User: How does a nanobody grip a surface crowded with carboxylates, interspersed with arginines and short of large hydrophobic side chains? My target is the molybdopterin synthase sulfur carrier subunit from Actinomycetota.

Target: MTVTVRYFAGARAAAGVTTESREAASLAELVGQIVDDHGERLERVLTACSFLVDGTQTRDRSLVLSPGAVVDVLPPFAGG

Starting nanobody: EVQLVESGGGVVQPGGSLRLSCAASGFTISDYTMYWYRQAAGIERELIASIFRLGLTVYVDSVKGRFTISRDNSENTMYLQMNSLRAEDTGLYYCARYIPTGGRGSSGLAYWGQGTLVTVSS

A model of the two together, with the target as the first chain:
């Protein structure tokens, strides 16, 4: 099932793209795909990030994603 | 080439423990996110645990507190320690590694092992 990832701030710089589509059923699958594709710099940034899944903030990477979900990758403000 | 071989499954009573192994060849396990899935009869595979490259672990609620994922990079092997087993944990357990595709990923783009059977029955 297709989900959309949107990267912000330092996560966007680390990923090298603003948005992309992925096939994932959970946040854990999604995060694994993007760190394996984009590399260790993104993975390090993600340790401090929160996620919005269709506008709802979560840090629970086991969250099941719905078809067409939009996941925003939000680095912490000012704290890195 | 890339291969994953699961082992350690067996028959165990409710409340028992098992330790599954996923021996990897053709790649270094610490370079990738690694996953454990399980499949009970008549349902699709479900993700139950993952270990990220930097060591973060994630568990689904149904196994949280009972299962522990780990890896031994010197043996290129991932483990799943399963404690307090329940009848609903019965199934075929697979380890997996995502195949990077640059955004072209689909549900089938992973390396899988052949699975190891866990049966929890009294």
């Amino acid at each position: 099932m297709t989900v959309t990832v949107r990267y912000f701030a330092g996560a966007r710089a680390a990923a090298g793209v603003t948005t992309e589509s992925r096939e994932a059923a959970s946040l854990a699958e999604l995060v694994g795909q993007i760190v394996d594709d984009h590399g260790e710099r993104l993975e390090r940034v993600l340790t401090a990030c929160s996620f919005l899944v269709d506008g709802t903030q979560t840090r629970d990477r086991s969250l099941v994603l719905s078809p067409g979900a939009v996941v925003d990758v939000l680095p912490p403000f000012a704290g890195g | 080439e890339v291969q994953l071989v699961e082992s350690g499954g067996g028959v165990v009573q409710p409340g028992g423990s098992l330790r599954l192994s996923c021996a990897a060849s053709g790649f270094t396990i610490s370079d990738y996110t690694m996953y454990w899935y399980r499949q009970a009869a008549g349902i699709e595979r479900e993700l139950i645990a993952s270990i990220f490259r930097l060591g973060l672990t994630v568990y689904v609620d149904s196994v949280k507190g009972r299962f522990t994922i780990s890896r031994d990079n010197s043996e290129n092997t991932m483990y799943l320690q399963m404690n307090s087993l329940r009848a609903e944990d019965t199934g075929l357990y697979y380890c997996a590694r995502y195949i990077p595709t640059g955004g072209r990923g689909s549900s089938g783009l992973a390396y899988w092992g052949q699975g190891t059977l866990v049966t929890v029955s009294s």

Model: Polar groups give up water when covered, so a binder has to compensate with hydrogen bonds, salt bridges and close packing. Here the starting nanobody sets all three CDR loops against a largely helical patch. Every structure and binding effect I describe is computed rather than measured. Numbering is sequential along each chain, with no antibody scheme, and each mutant is compared with the reference, the best design so far.

User: What happens with Tyr32 to Phe, Leu56 to Arg and Tyr98 to His in the binder?

Model: This mutant is far less likely to bind, by the model. In the reference, Tyr32 lies against target Asp36, Leu56 rests on target Arg61, and Tyr98 hydrogen-bonds to target Arg22 and Asp37. An arginine beside Arg61 could be repelled, but the mutant cannot be placed reliably, and no single substitution can be blamed.

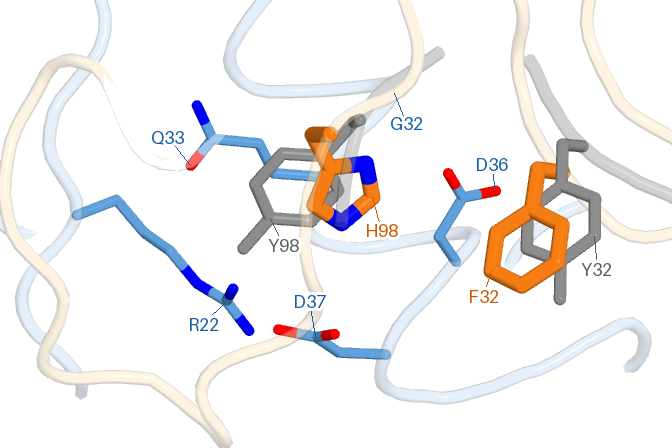
Tyr98 to His and Tyr32 to Phe near target Arg22, Asp36 and Asp37, with old side chains gray, new ones orange and target residues blue. The close-ups each come from a single predicted structure, whose polar contacts are dashed; only those that persist from model to model count as bonds in the text.

User: And Phe52 to Tyr, in CDR2?

Model: The modelled interaction gets stronger, and this mutant becomes the reference. Phe52 sits among target Ala28, Val31, Gly32 and Arg61. Tyrosine keeps a ring against Val31 and Arg61 and adds a hydrogen bond to the Ala28 backbone, which plausibly explains the gain. Binder Tyr98 also settles against target Asp36 and Asp37.

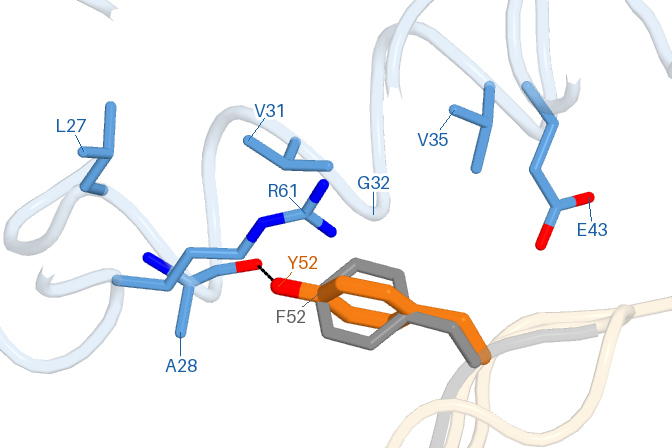
Phe52 to Tyr among target Ala28, Val31, Gly32 and Arg61.

User: What about Pro100 to Glu, in CDR3?

Model: Expected affinity is essentially unchanged, so the reference stays. Proline only grazes target Asp36 and Asp37, and glutamate grazes just Asp37, perhaps too loosely for the like charges to matter. Binder Gly102 loses its backbone hydrogen bond to Asp37, while binder Tyr32 gains contact with Asp36.

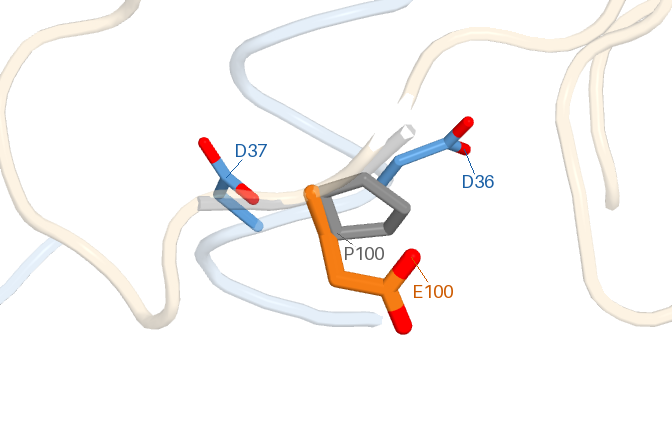
Pro100 to Glu beside target Asp36 and Asp37.

User: How do Tyr35 to Asn and Gly108 to His fare together?

Model: They are expected to reduce affinity and are dropped. In CDR1, Tyr35 leans on target Glu29 and hydrogen-bonds to its backbone, whereas the shorter asparagine makes no lasting contact. In CDR3, His108 gains a hydrogen bond to target Gln33, which glycine hardly reaches. Losing the tyrosine may outweigh that gain, though the two effects are not separated.

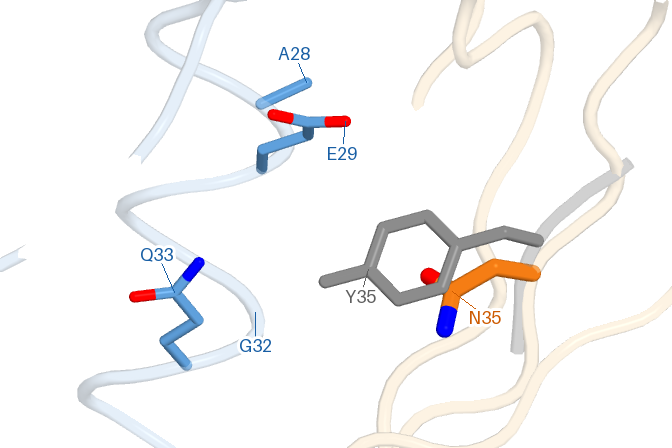
Tyr35 to Asn near target Ala28, Glu29 and Gln33.

User: Take Tyr52 to His with Gly105 to Tyr.

Model: The modelled interaction gets much weaker, and the reference stands. Tyr52 supplies the bond to the target's Ala28 backbone, while Gly105 in CDR3 only skims the target strand around Ser21. Histidine might be too short to make that bond, or tyrosine too bulky for the loop; there is no dependable pose to decide from.

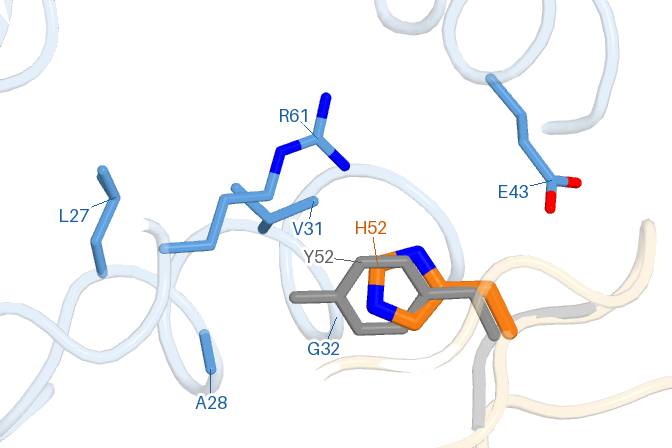
Tyr52 to His near target Ala28, Val31 and Arg61.

User: What does Leu54 to Arg do?

Model: It makes the nanobody less likely to bind, by the model, so leucine stays. This CDR2 residue nestles against target Glu40, Glu43 and Arg44, and its backbone hydrogen-bonds to Glu43. Arginine retains only the packing with Glu43, and neighbouring binder Arg53 loses its own backbone bond to that residue. Fit appears to matter more here than a complementary charge.

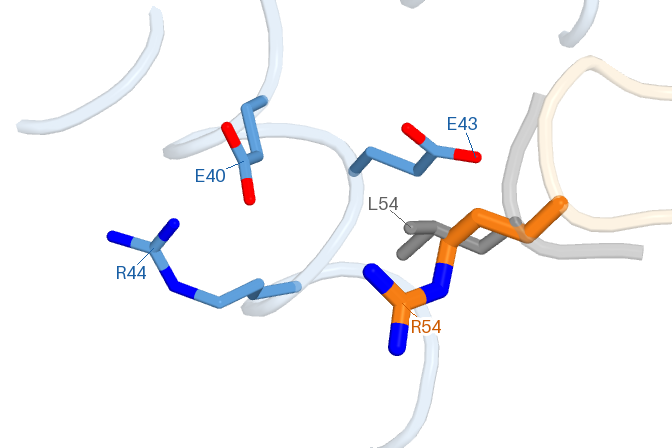
Leu54 to Arg beside target Glu40, Glu43 and Arg44.

User: And Ser106 to Tyr, in CDR3?

Model: Predicted affinity falls, and the substitution is set aside. Serine touches target Arg22 and hydrogen-bonds to target Gln33. Tyrosine keeps the first contact but loses the bond, probably because its ring carries the hydroxyl too far out.

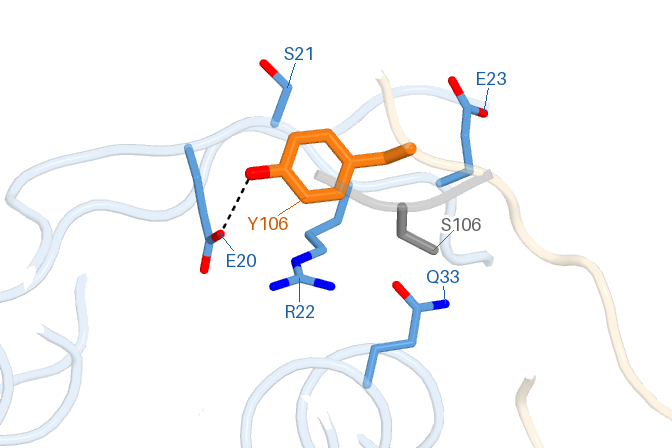
Ser106 to Tyr near target Arg22, Glu23 and Gln33.

User: What about Thr33 to Val, in CDR1?

Model: The modelled interaction gets weaker, so threonine remains. Thr33 rests on target Gly32 and hydrogen-bonds to target Asp36 through both backbone and side chain. Valine has nearly the same shape and preserves the packing and backbone bond, but has a methyl in place of the hydroxyl. Covering a carboxylate while removing its partner is the likely cost.

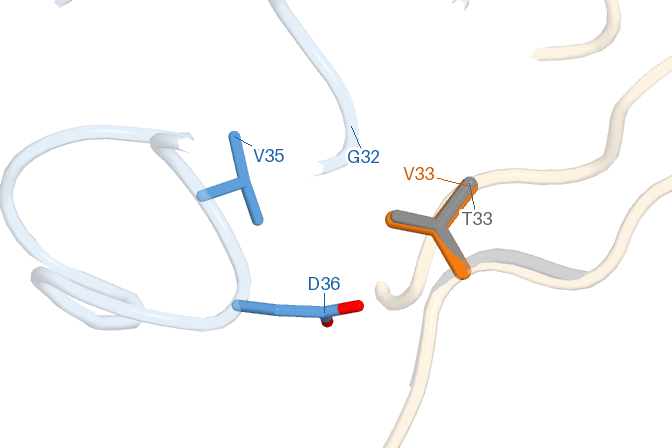
Thr33 to Val beside target Gly32, Val35 and Asp36.

User: How does Tyr98 to Phe compare?

Model: It is about as likely to bind, by the model, and the reference is unchanged. Tyr98, in CDR3, hydrogen-bonds to target Arg22 and Asp37 and lies against Gln33, Asp36 and Asp37. Phenylalanine gives up both bonds and packs against target Glu29 and Gln33. Those bonds may contribute little beyond the water they replace, or the new packing may compensate.

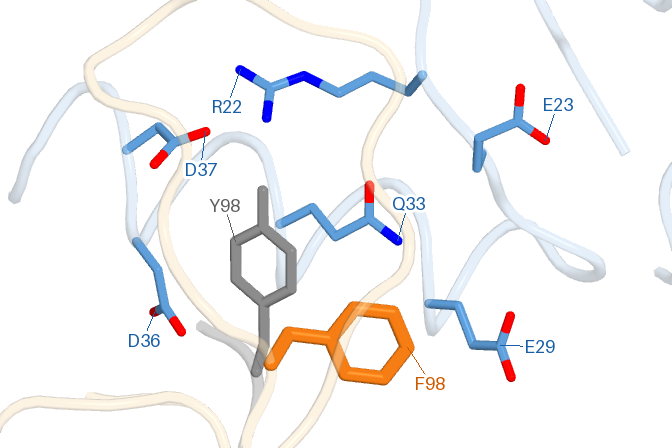
Tyr98 to Phe among target Arg22, Glu29, Gln33 and Asp37.

User: What follows from Tyr52 to Leu plus Tyr98 to Arg?

Model: This pair is expected to reduce affinity sharply and is not kept. It removes the ring beside target Val31 and Arg61 along with the ring over target Gln33. Neither replacement offers an aromatic face, which may be the trouble, but the mutant's placement is too uncertain to read new contacts.

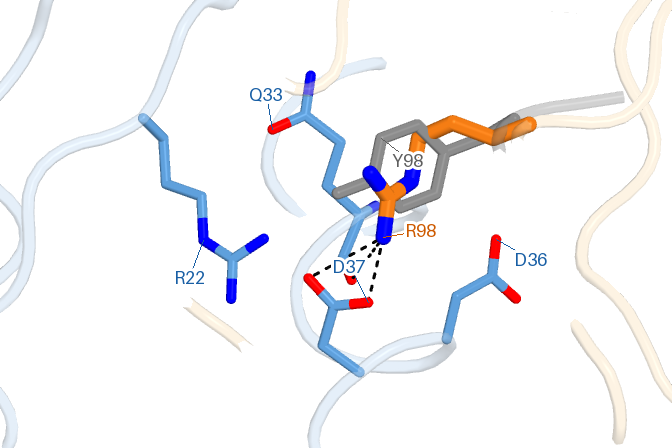
Tyr98 to Arg near target Arg22, Gln33, Asp36 and Asp37.

User: Consider Arg53 to Lys, Tyr98 to Trp and Gly103 to Arg.

Model: Binding becomes far less likely, by the model, and none is carried forward. Lys53 keeps arginine's hydrogen bonds with target Val35 and Glu43 but loses the Glu43 salt bridge. Of the tyrosine's contacts, Trp98 retains only target Gln33, and Arg103, like glycine, merely brushes the surface. Binder Thr101 also loses its bonds to target Asp37. Any of these losses could contribute.

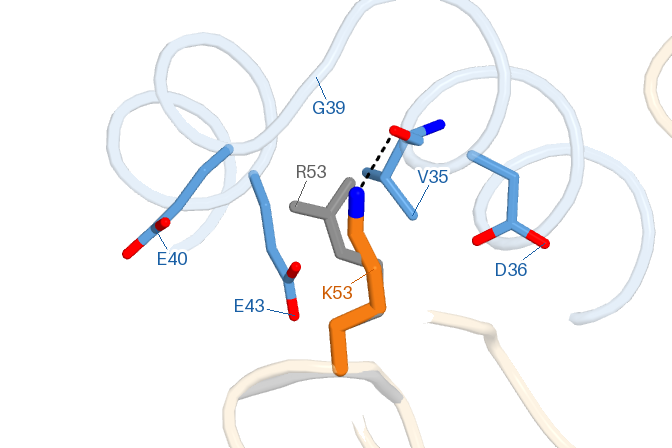
Arg53 to Lys near target Val35, Glu40 and Glu43.

User: What does Gly105 to Tyr do alone?

Model: The modelled interaction holds about level, leaving the reference in place. Glycine skims several target residues and tyrosine only Ser21, while binder Ser106 gains a backbone bond with target Glu23. Since the ring is tolerated here, Tyr52 to His is the likelier cause of the large drop when the two are combined.

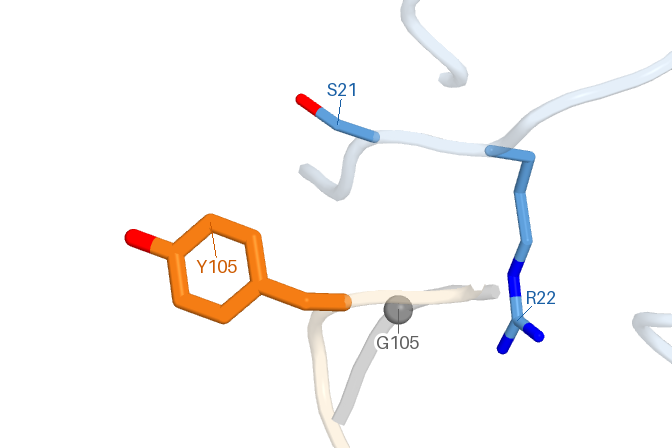
Gly105 to Tyr beside target Ser21 and Arg22.

User: And Asp31 to Ser with Leu109 to Asn?

Model: Together they are expected to enhance affinity, and both join Tyr52 in the reference. Asp31, in CDR1, just reaches target Asp36, whereas serine has no persistent contact. Position 109, in CDR3, has none before or after. Removing a negative charge near an acidic patch might help, but the contacts do not explain the gain or assign it.

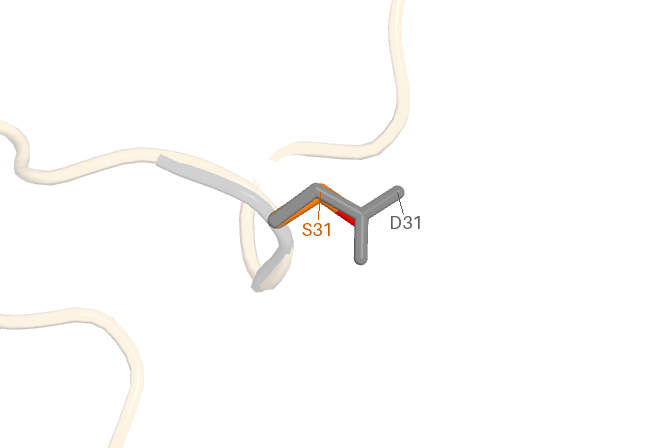
Asp31 to Ser, with no target residue near enough to draw.

User: How about Gly103 to Ser and Ser107 to Lys, both in CDR3?

Model: This mutant is less likely to bind, by the model, and is discarded. Position 103 loses its glancing contacts around target Arg22 and Asp37, and position 107 its light touch on target Glu23. Binder Gly102 loses its backbone bond to Asp37, although binder Thr101 gains a bond to Arg22. The loop may be shifting, through either substitution.

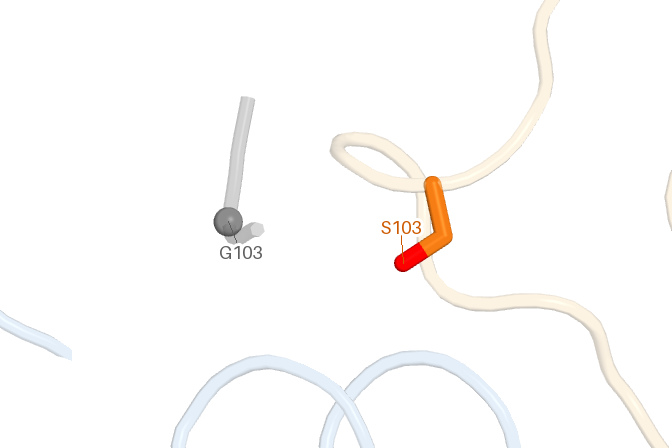
Gly103 to Ser, with the old binder overlaid on the new pose and no target residue close enough to draw.

User: What comes of Ser50 to Tyr, Tyr52 to His and Tyr59 to Glu?

Model: Predicted affinity drops steeply, so the reference holds. Among these CDR2 residues, Ser50 and Tyr59 lightly touch target Ala28 and Ser62 respectively, while Tyr52 bonds to the Ala28 backbone. No reliable pose emerges for the mutant. His52 is again suspect, but added bulk at 50 or charge at 59 could also matter.

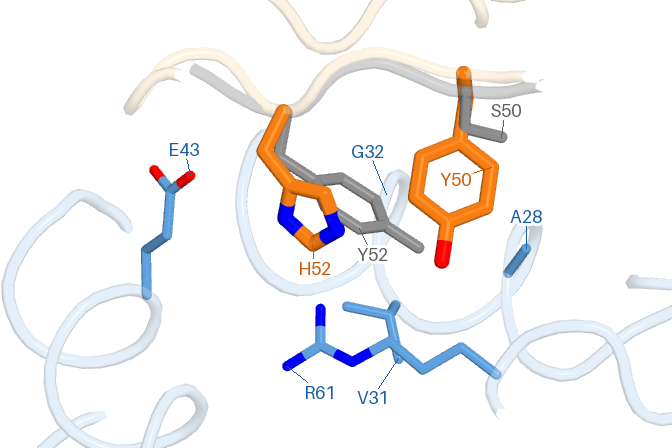
Tyr52 to His and Ser50 to Tyr near target Ala28, Val31 and Arg61, with the mutant overlaid on the earlier design's pose.

User: And Leu56 to Ala, Gly105 to Ser and Ala110 to Met?

Model: The modelled interaction gets stronger, and all three enter the reference. Ala56 gives up leucine's contact with target Arg61, Ser105 grazes only target Ser21, and position 110 in CDR3 has no steady contact either way. Binder Pro100 gains packing against target Asp36, while binder Tyr52 loses its contact with Arg61. These changes offer no clear explanation.

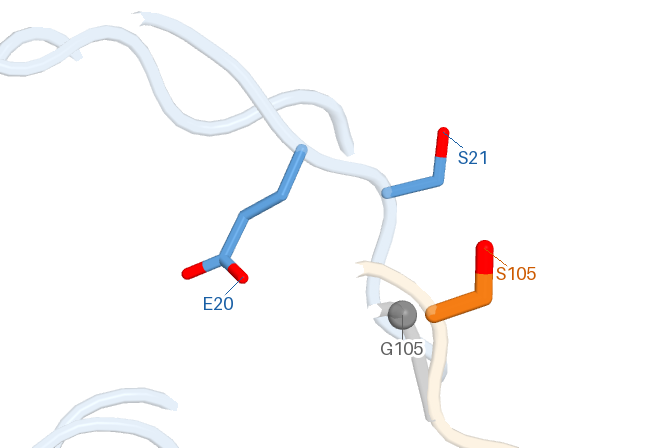
Gly105 to Ser beside target Glu20 and Ser21.

User: Which design comes out best overall?

Model: The one carrying Asp31 to Ser, Phe52 to Tyr, Leu56 to Ala, Gly105 to Ser, Leu109 to Asn and Ala110 to Met. By the model, it is far more likely to bind than the starting nanobody, and its interface is predicted with confidence.

Final nanobody: EVQLVESGGGVVQPGGSLRLSCAASGFTISSYTMYWYRQAAGIERELIASIYRLGATVYVDSVKGRFTISRDNSENTMYLQMNSLRAEDTGLYYCARYIPTGGRSSSGNMYWGQGTLVTVSS

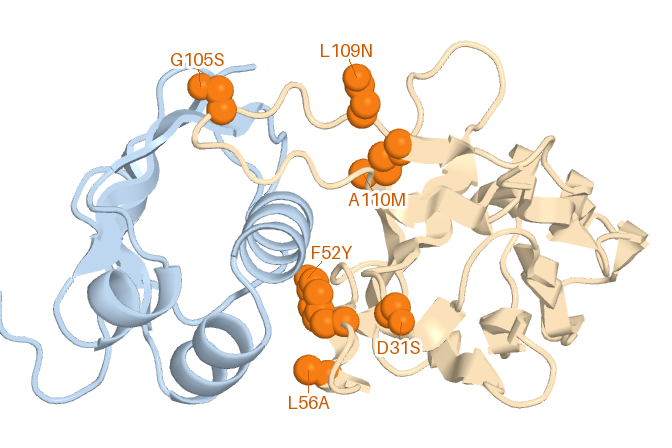
The whole final complex, with the target pale blue, the binder pale orange and side chains that differ from the start as orange spheres.

User: So what does this target want from a binder?

Model: The predictions favor well-placed hydroxyls and a close fit. Single substitutions support tyrosine at 52 to reach the target's Ala28 backbone, threonine at 33 to partner target Asp36, leucine at 54 against target Glu40 and Glu43, and a small serine at 106 beside target Arg22. Combined substitutions suggest, less firmly, keeping Tyr35 on target Glu29 and Arg53 paired with target Glu43. Position 98 accepts tyrosine or phenylalanine over target Gln33. Framework Tyr37 adds a bond to Glu29, and the CDR3 backbone bonds to target Ser21, Arg22, Glu23 and Asp37.

The predictions argue against giving up the tyrosine at 52, removing the hydroxyl at 33 or placing a bulky ring at 106. They also give no support to adding positive charge simply because the site is acidic: every mutant that introduces arginine or lysine has lower expected affinity, though only Leu54 to Arg tests that alone.